Student: The target is a DUF3786 domain-containing protein from Dehalococcoides: MINSGEGFRLPDQRNFELATQRTLELNRSRFLATQDFNKICQNSGAVFQPPFIQLEYFGFKVKVDTRNAAVTSPDTDLSLREEALILHYLLKADRTPVLHEQISFKELPEGANYQPVFYNRVLKGLIALYTADKAKLSLSALSLGGKKTDQADMSFLFQALPRLPLWLVFWQGDDEFPPEGNIIFDRSISHYLDTEAITEICQNLGHRLSQKTP

The starting binder is this nanobody: EVQLLESGGGEVQPGGSLRLSCAASGFTFSLYHMSWYRQAPGKQREWVSYIRVGGYTKYAESVKGRFTISRDNAKNTLYLQMSSLRAEDTAVYYCAKNRGGGPYESNDDEYFVWGQGTLVTVKP

Where do they meet?

Tutor: On target strands carrying Trp171, Glu180 and Ile184, and on neighbouring loops that include Gln102, Asp150 and Phe177. The binder's CDR1 covers Trp171, CDR2 lies against Phe177 and the acidic residues around it, and CDR3 reaches Asp150 and Asp153. Numbering runs sequentially along each chain, without an antibody scheme. Every structure and effect on binding here is a computational judgement of a modelled interface, not a measurement.

Student: What happens with Leu31Tyr in CDR1 together with Tyr111Ser in CDR3?

Tutor: Predicted affinity decreases sharply. In the parent sequence, our best design so far, Leu31 rests against the target's Trp171 and Ile184 and makes a backbone hydrogen bond to Trp171, while Tyr111 has no consistent contact. The mutant cannot be placed reliably. A larger, more polar tyrosine may fit that hydrophobic patch poorly, but the two replacements cannot be judged separately.

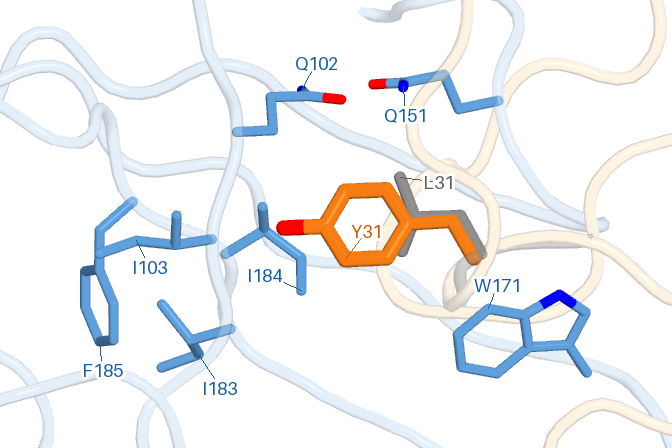
Leu31Tyr overlaid on the parent's pose, with the old side chain gray, the new one orange, and target residues including Trp171 and Ile184 blue. Each close-up shows one of several predicted models, with close polar atoms joined by dashes; only those that persist from model to model count as bonds in the text.

Student: And Tyr111Lys by itself?

Tutor: It is predicted to be tolerated, with no gain, so the parent sequence stays. Neither side chain holds a steady contact with the target. Elsewhere, binder Tyr50 gains a hydrogen bond to target Asp174 while binder Lys58 loses its salt bridge to target Glu176, changes that may offset each other.

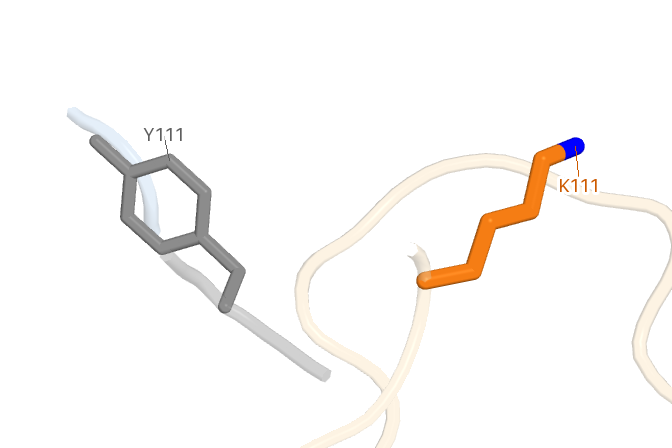
Tyr111Lys, with the old binder overlaid on the new pose and no target residue near enough to draw.

Student: What about Arg52His in CDR2?

Tutor: That is expected to reduce affinity greatly. Arg52 engages the target through a salt bridge with Glu180, a hydrogen bond to the Gln172 backbone and packing against Phe177. Histidine is shorter and mostly uncharged, so it probably cannot do all that, though the mutant yields no dependable structure to inspect.

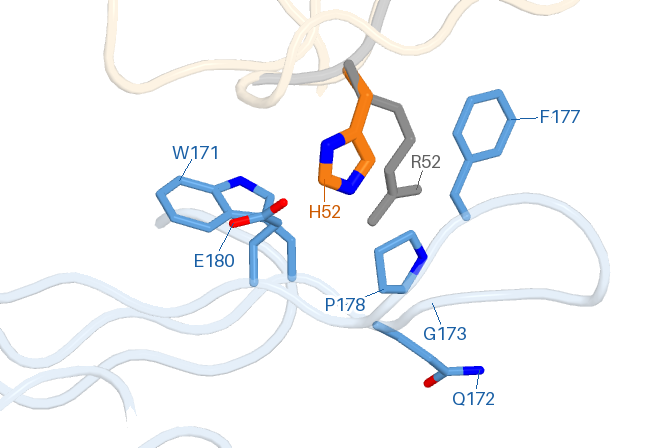
Arg52His beside target Gln172, Phe177 and Glu180.

Student: Suppose Thr28Val in CDR1 is paired with Arg99Gly in CDR3.

Tutor: The pair is predicted to be severely damaging, and the binder's placement becomes uncertain. Valine lacks the hydroxyl suited to Thr28's hydrogen bond with target Gln102, and glycine cannot reproduce Arg99's salt bridge with target Asp150. This mutant does not show which loss matters more.

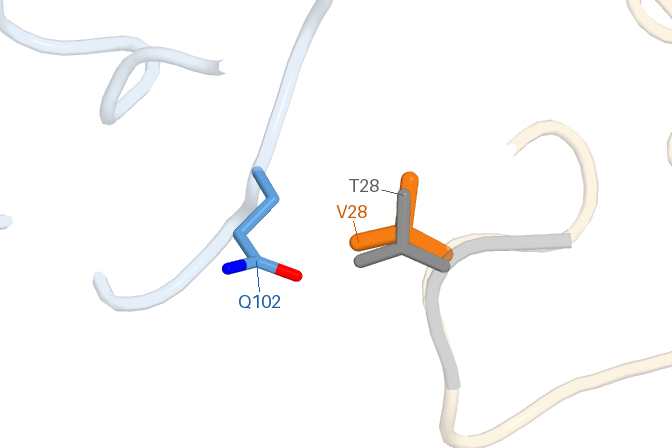
Thr28Val overlaid on the parent's pose, next to target Gln102.

Student: How does Ser30Ile in CDR1 fare?

Tutor: Predicted affinity increases substantially, and this mutant becomes the parent sequence. Serine has no stable partner, whereas isoleucine lies against the target's Ile103 and Ser104. Binder Leu31 also picks up target Val169, and binder Tyr56 picks up target Glu180. The branched hydrocarbon side chain probably extends the hydrophobic contact that CDR1 already makes.

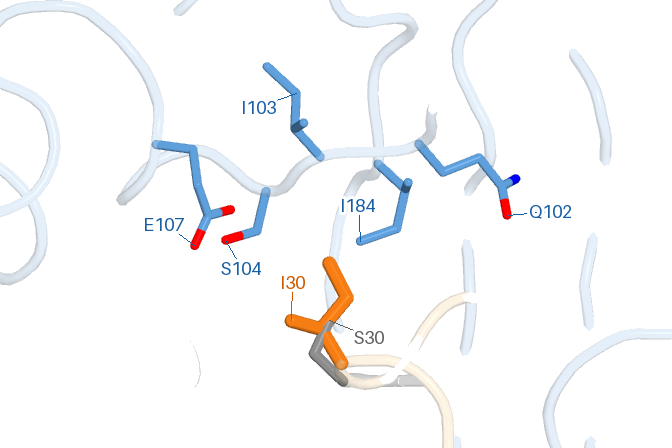
Ser30Ile with target Gln102, Ile103, Ser104, Glu107 and Ile184.

Student: What do Leu31His in CDR1 and Tyr50His in CDR2 do together?

Tutor: They are expected to reduce affinity heavily. In the parent sequence, Leu31 nestles among target Gln151, Val169, Trp171 and Ile184, and Tyr50 hydrogen-bonds to target Asp174. No trustworthy arrangement emerges for the mutant. A polar ring may suit Leu31's largely hydrophobic surroundings badly, as suspected for tyrosine, but again a second replacement clouds the cause.

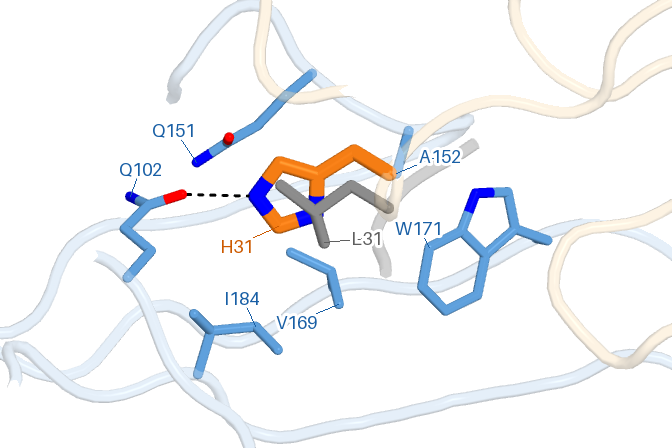
Leu31His among target Gln151, Val169, Trp171 and Ile184.

Student: And Gly100Pro in CDR3?

Tutor: Predicted affinity is essentially unchanged, so the mutant is not adopted. Glycine only grazes target Asp153, while proline sits against both Ala152 and Asp153. Binder Gly101 gains a backbone hydrogen bond to Asp153, but binder Arg99 loses its salt bridge to target Asp150. It looks like an even trade.

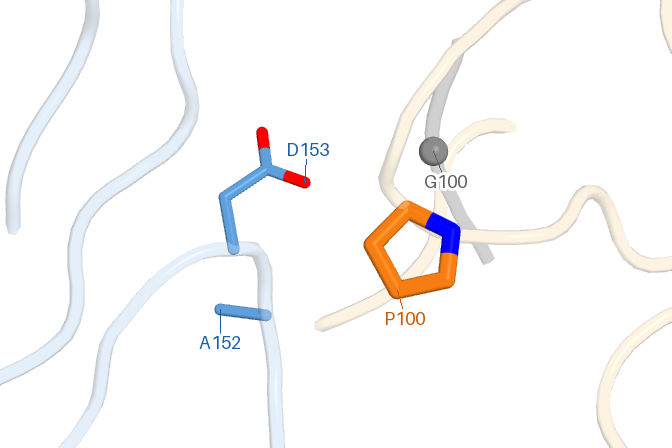
Gly100Pro next to target Ala152 and Asp153.

Student: What is the effect of Tyr50Thr in CDR2?

Tutor: It is predicted to be tolerated, without displacing the parent sequence. The shorter threonine gives up the hydrogen bond to target Asp174 and finds no lasting substitute, which suggests that this bond contributes little.

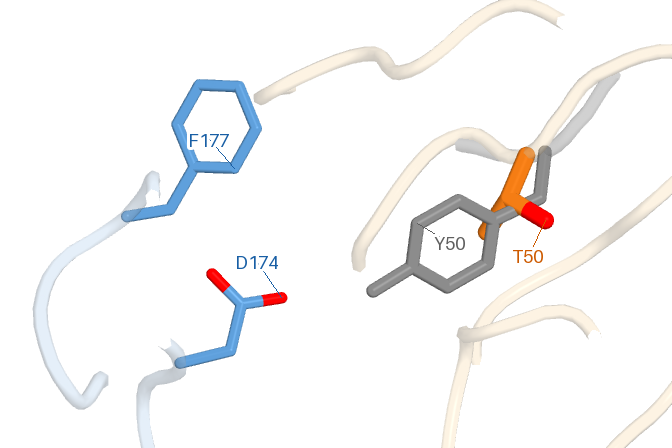
Tyr50Thr with target Asp174 and Phe177.

Student: And Lys58Phe, further along CDR2?

Tutor: Predicted affinity decreases, so lysine stays. Lys58 lies along target Glu176 and Phe177 and forms a salt bridge with Glu176. Phenylalanine still touches Glu176 but loses both the charge pairing and the Phe177 contact. A flexible, positive side chain seems the better match for this acidic loop.

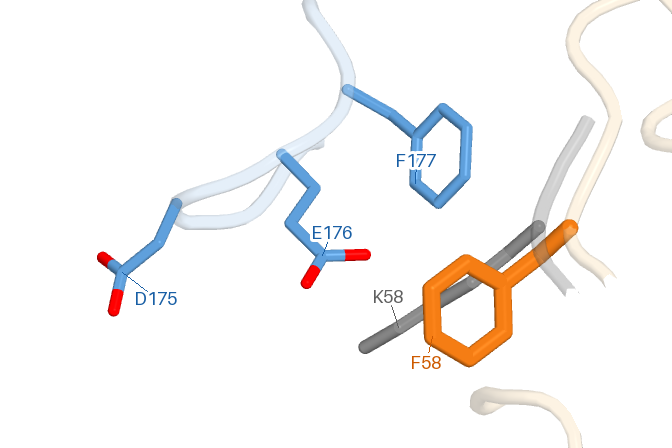
Lys58Phe beside target Asp175, Glu176 and Phe177.

Student: How about Val53Tyr, also in CDR2?

Tutor: This replacement is predicted to be highly damaging. Valine fits against target Trp171, while the tyrosine mutant has no convincing docked position. There may simply be too little room for a large ring.

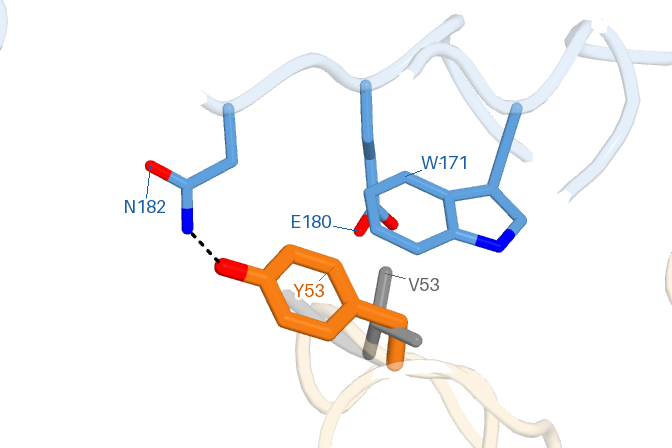
Val53Tyr near target Trp171, Glu180 and Asn182.

Student: What if that loop carries both Arg52Gln and Tyr56Val?

Tutor: A large decrease in affinity is predicted, with no reliable complex. Glutamine lacks the charge that pairs Arg52 with target Glu180, and valine offers much less surface than Tyr56, which spreads over target Phe177, Pro178 and Glu180. Either or both could be responsible.

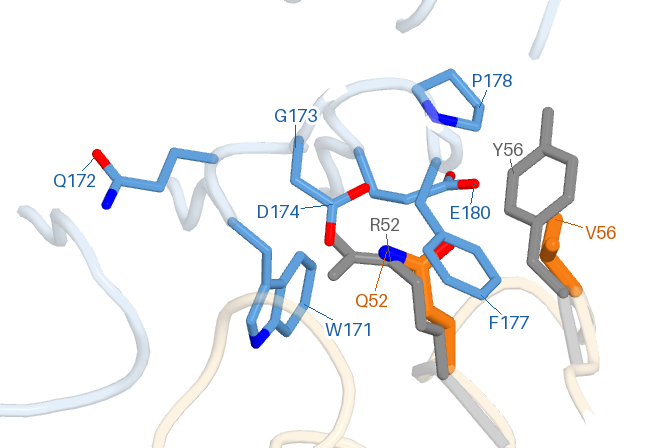
Arg52Gln and Tyr56Val with target Gln172, Phe177, Pro178 and Glu180.

Student: What about Gly100Pro combined with Tyr104Pro in CDR3?

Tutor: The combination is expected to enhance affinity, and both replacements enter the parent sequence. Pro100 meets target Ala152, in place of glycine's faint contact with Asp153, and binder Gly101 gains a backbone hydrogen bond to Asp153. Target Asp150 loses its links to binder Arg99 and Tyr111. Since Gly100Pro alone makes no difference, Tyr104Pro appears to matter, by itself or with its partner. Neither residue at 104 contacts the target steadily here, so contacts do not explain the gain; proline might help by stiffening the loop.

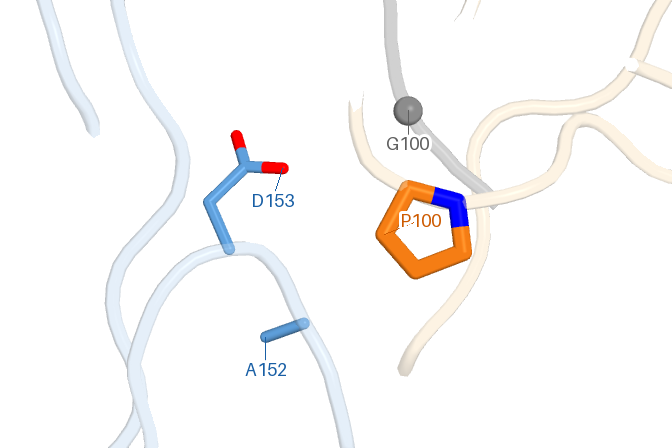
Gly100Pro in the double mutant, beside target Ala152 and Asp153.

Student: What does Arg52Asp do in CDR2?

Tutor: Predicted affinity decreases steeply, and the binding geometry is left unresolved. Aspartate would put a negative charge near target Glu180, and is probably too short to replace arginine's contacts with target Gln172 and Phe177. Like the histidine and glutamine mutants, it fits a need for both reach and positive charge.

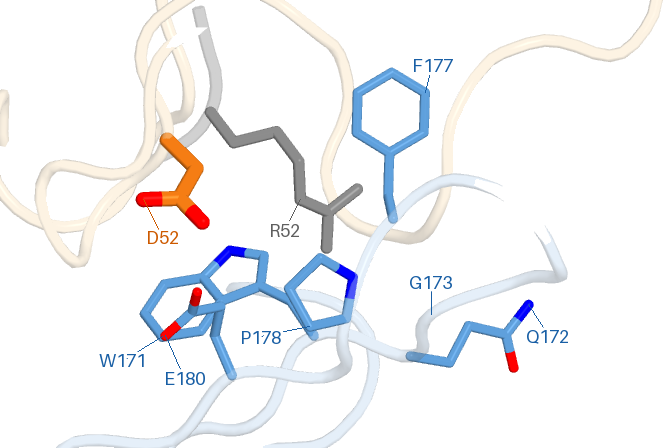
Arg52Asp with target Gln172, Phe177 and Glu180.

Student: And Thr28His in CDR1?

Tutor: It is predicted to be damaging, so threonine remains. Histidine still leans on target Gln102 but loses the hydrogen bond to it, and binder Ile30 loses contact with target Ser104. A small hydroxyl-bearing residue seems to suit this spot, which is also consistent with the mutant containing Thr28Val.

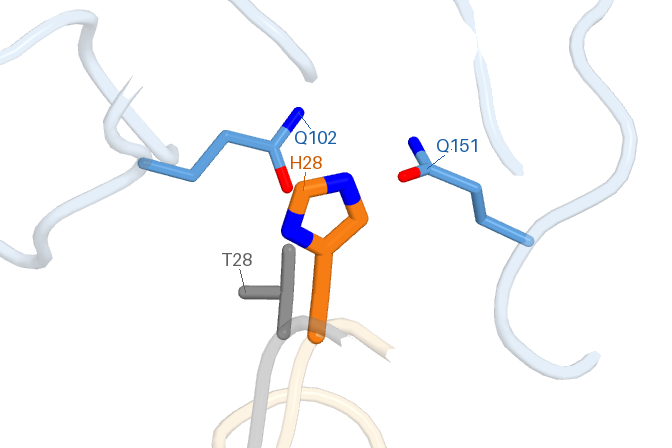
Thr28His near target Gln102 and Gln151.

Student: How does Asn98His in CDR3 fare?

Tutor: It is predicted to be advantageous and joins the parent sequence. Neither asparagine nor histidine makes a persistent target contact, but binder Gly101 gains a backbone hydrogen bond to target Gln172. The effect is presumably indirect, perhaps through the shape of CDR3.

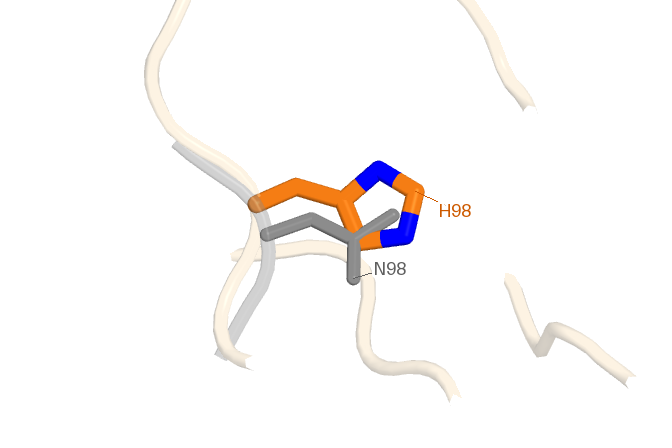
Asn98His, with no target residue close enough to draw.

Student: Which design comes out best overall?

Tutor: The one carrying Ser30Ile, Asn98His, Gly100Pro and Tyr104Pro: EVQLLESGGGEVQPGGSLRLSCAASGFTFILYHMSWYRQAPGKQREWVSYIRVGGYTKYAESVKGRFTISRDNAKNTLYLQMSSLRAEDTAVYYCAKHRPGGPPESNDDEYFVWGQGTLVTVKP

Its predicted affinity is far above that of the start, and its interface is modelled with confidence. In this complex, binder Pro104 also rests against target Asp174.

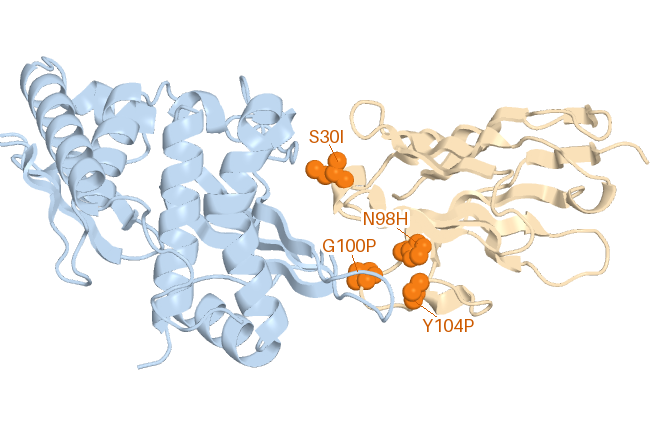
The whole final complex, with the target pale blue, the binder pale orange and side chains that differ from the start as orange spheres.

Student: So what does this target want from a binder?

Tutor: The predictions favor aliphatic side chains on the target's hydrophobic patch: the binder's Ile30 against Ile103, Leu31 among Val169, Trp171 and Ile184, and a compact Val53 on Trp171. For the target's acidic stretch they favor long, positive side chains, above all Arg52 facing Glu180, and also Lys58 facing Glu176. Binder Thr28 supplies a small hydrogen-bonding partner for target Gln102, and binder Tyr56 covers target Phe177 and Pro178, although its contribution is never isolated. In CDR3 they favor His98 and the prolines at 100 and 104 together, apparently for loop shape and backbone hydrogen bonds, even at the cost of Arg99's salt bridge. Binder positions 50 and 111 allow some variation. The predictions argue against shortening or removing the positive side chain at 52, putting bulky rings at 28, 53 or 58 and, less certainly, putting polar rings at 31.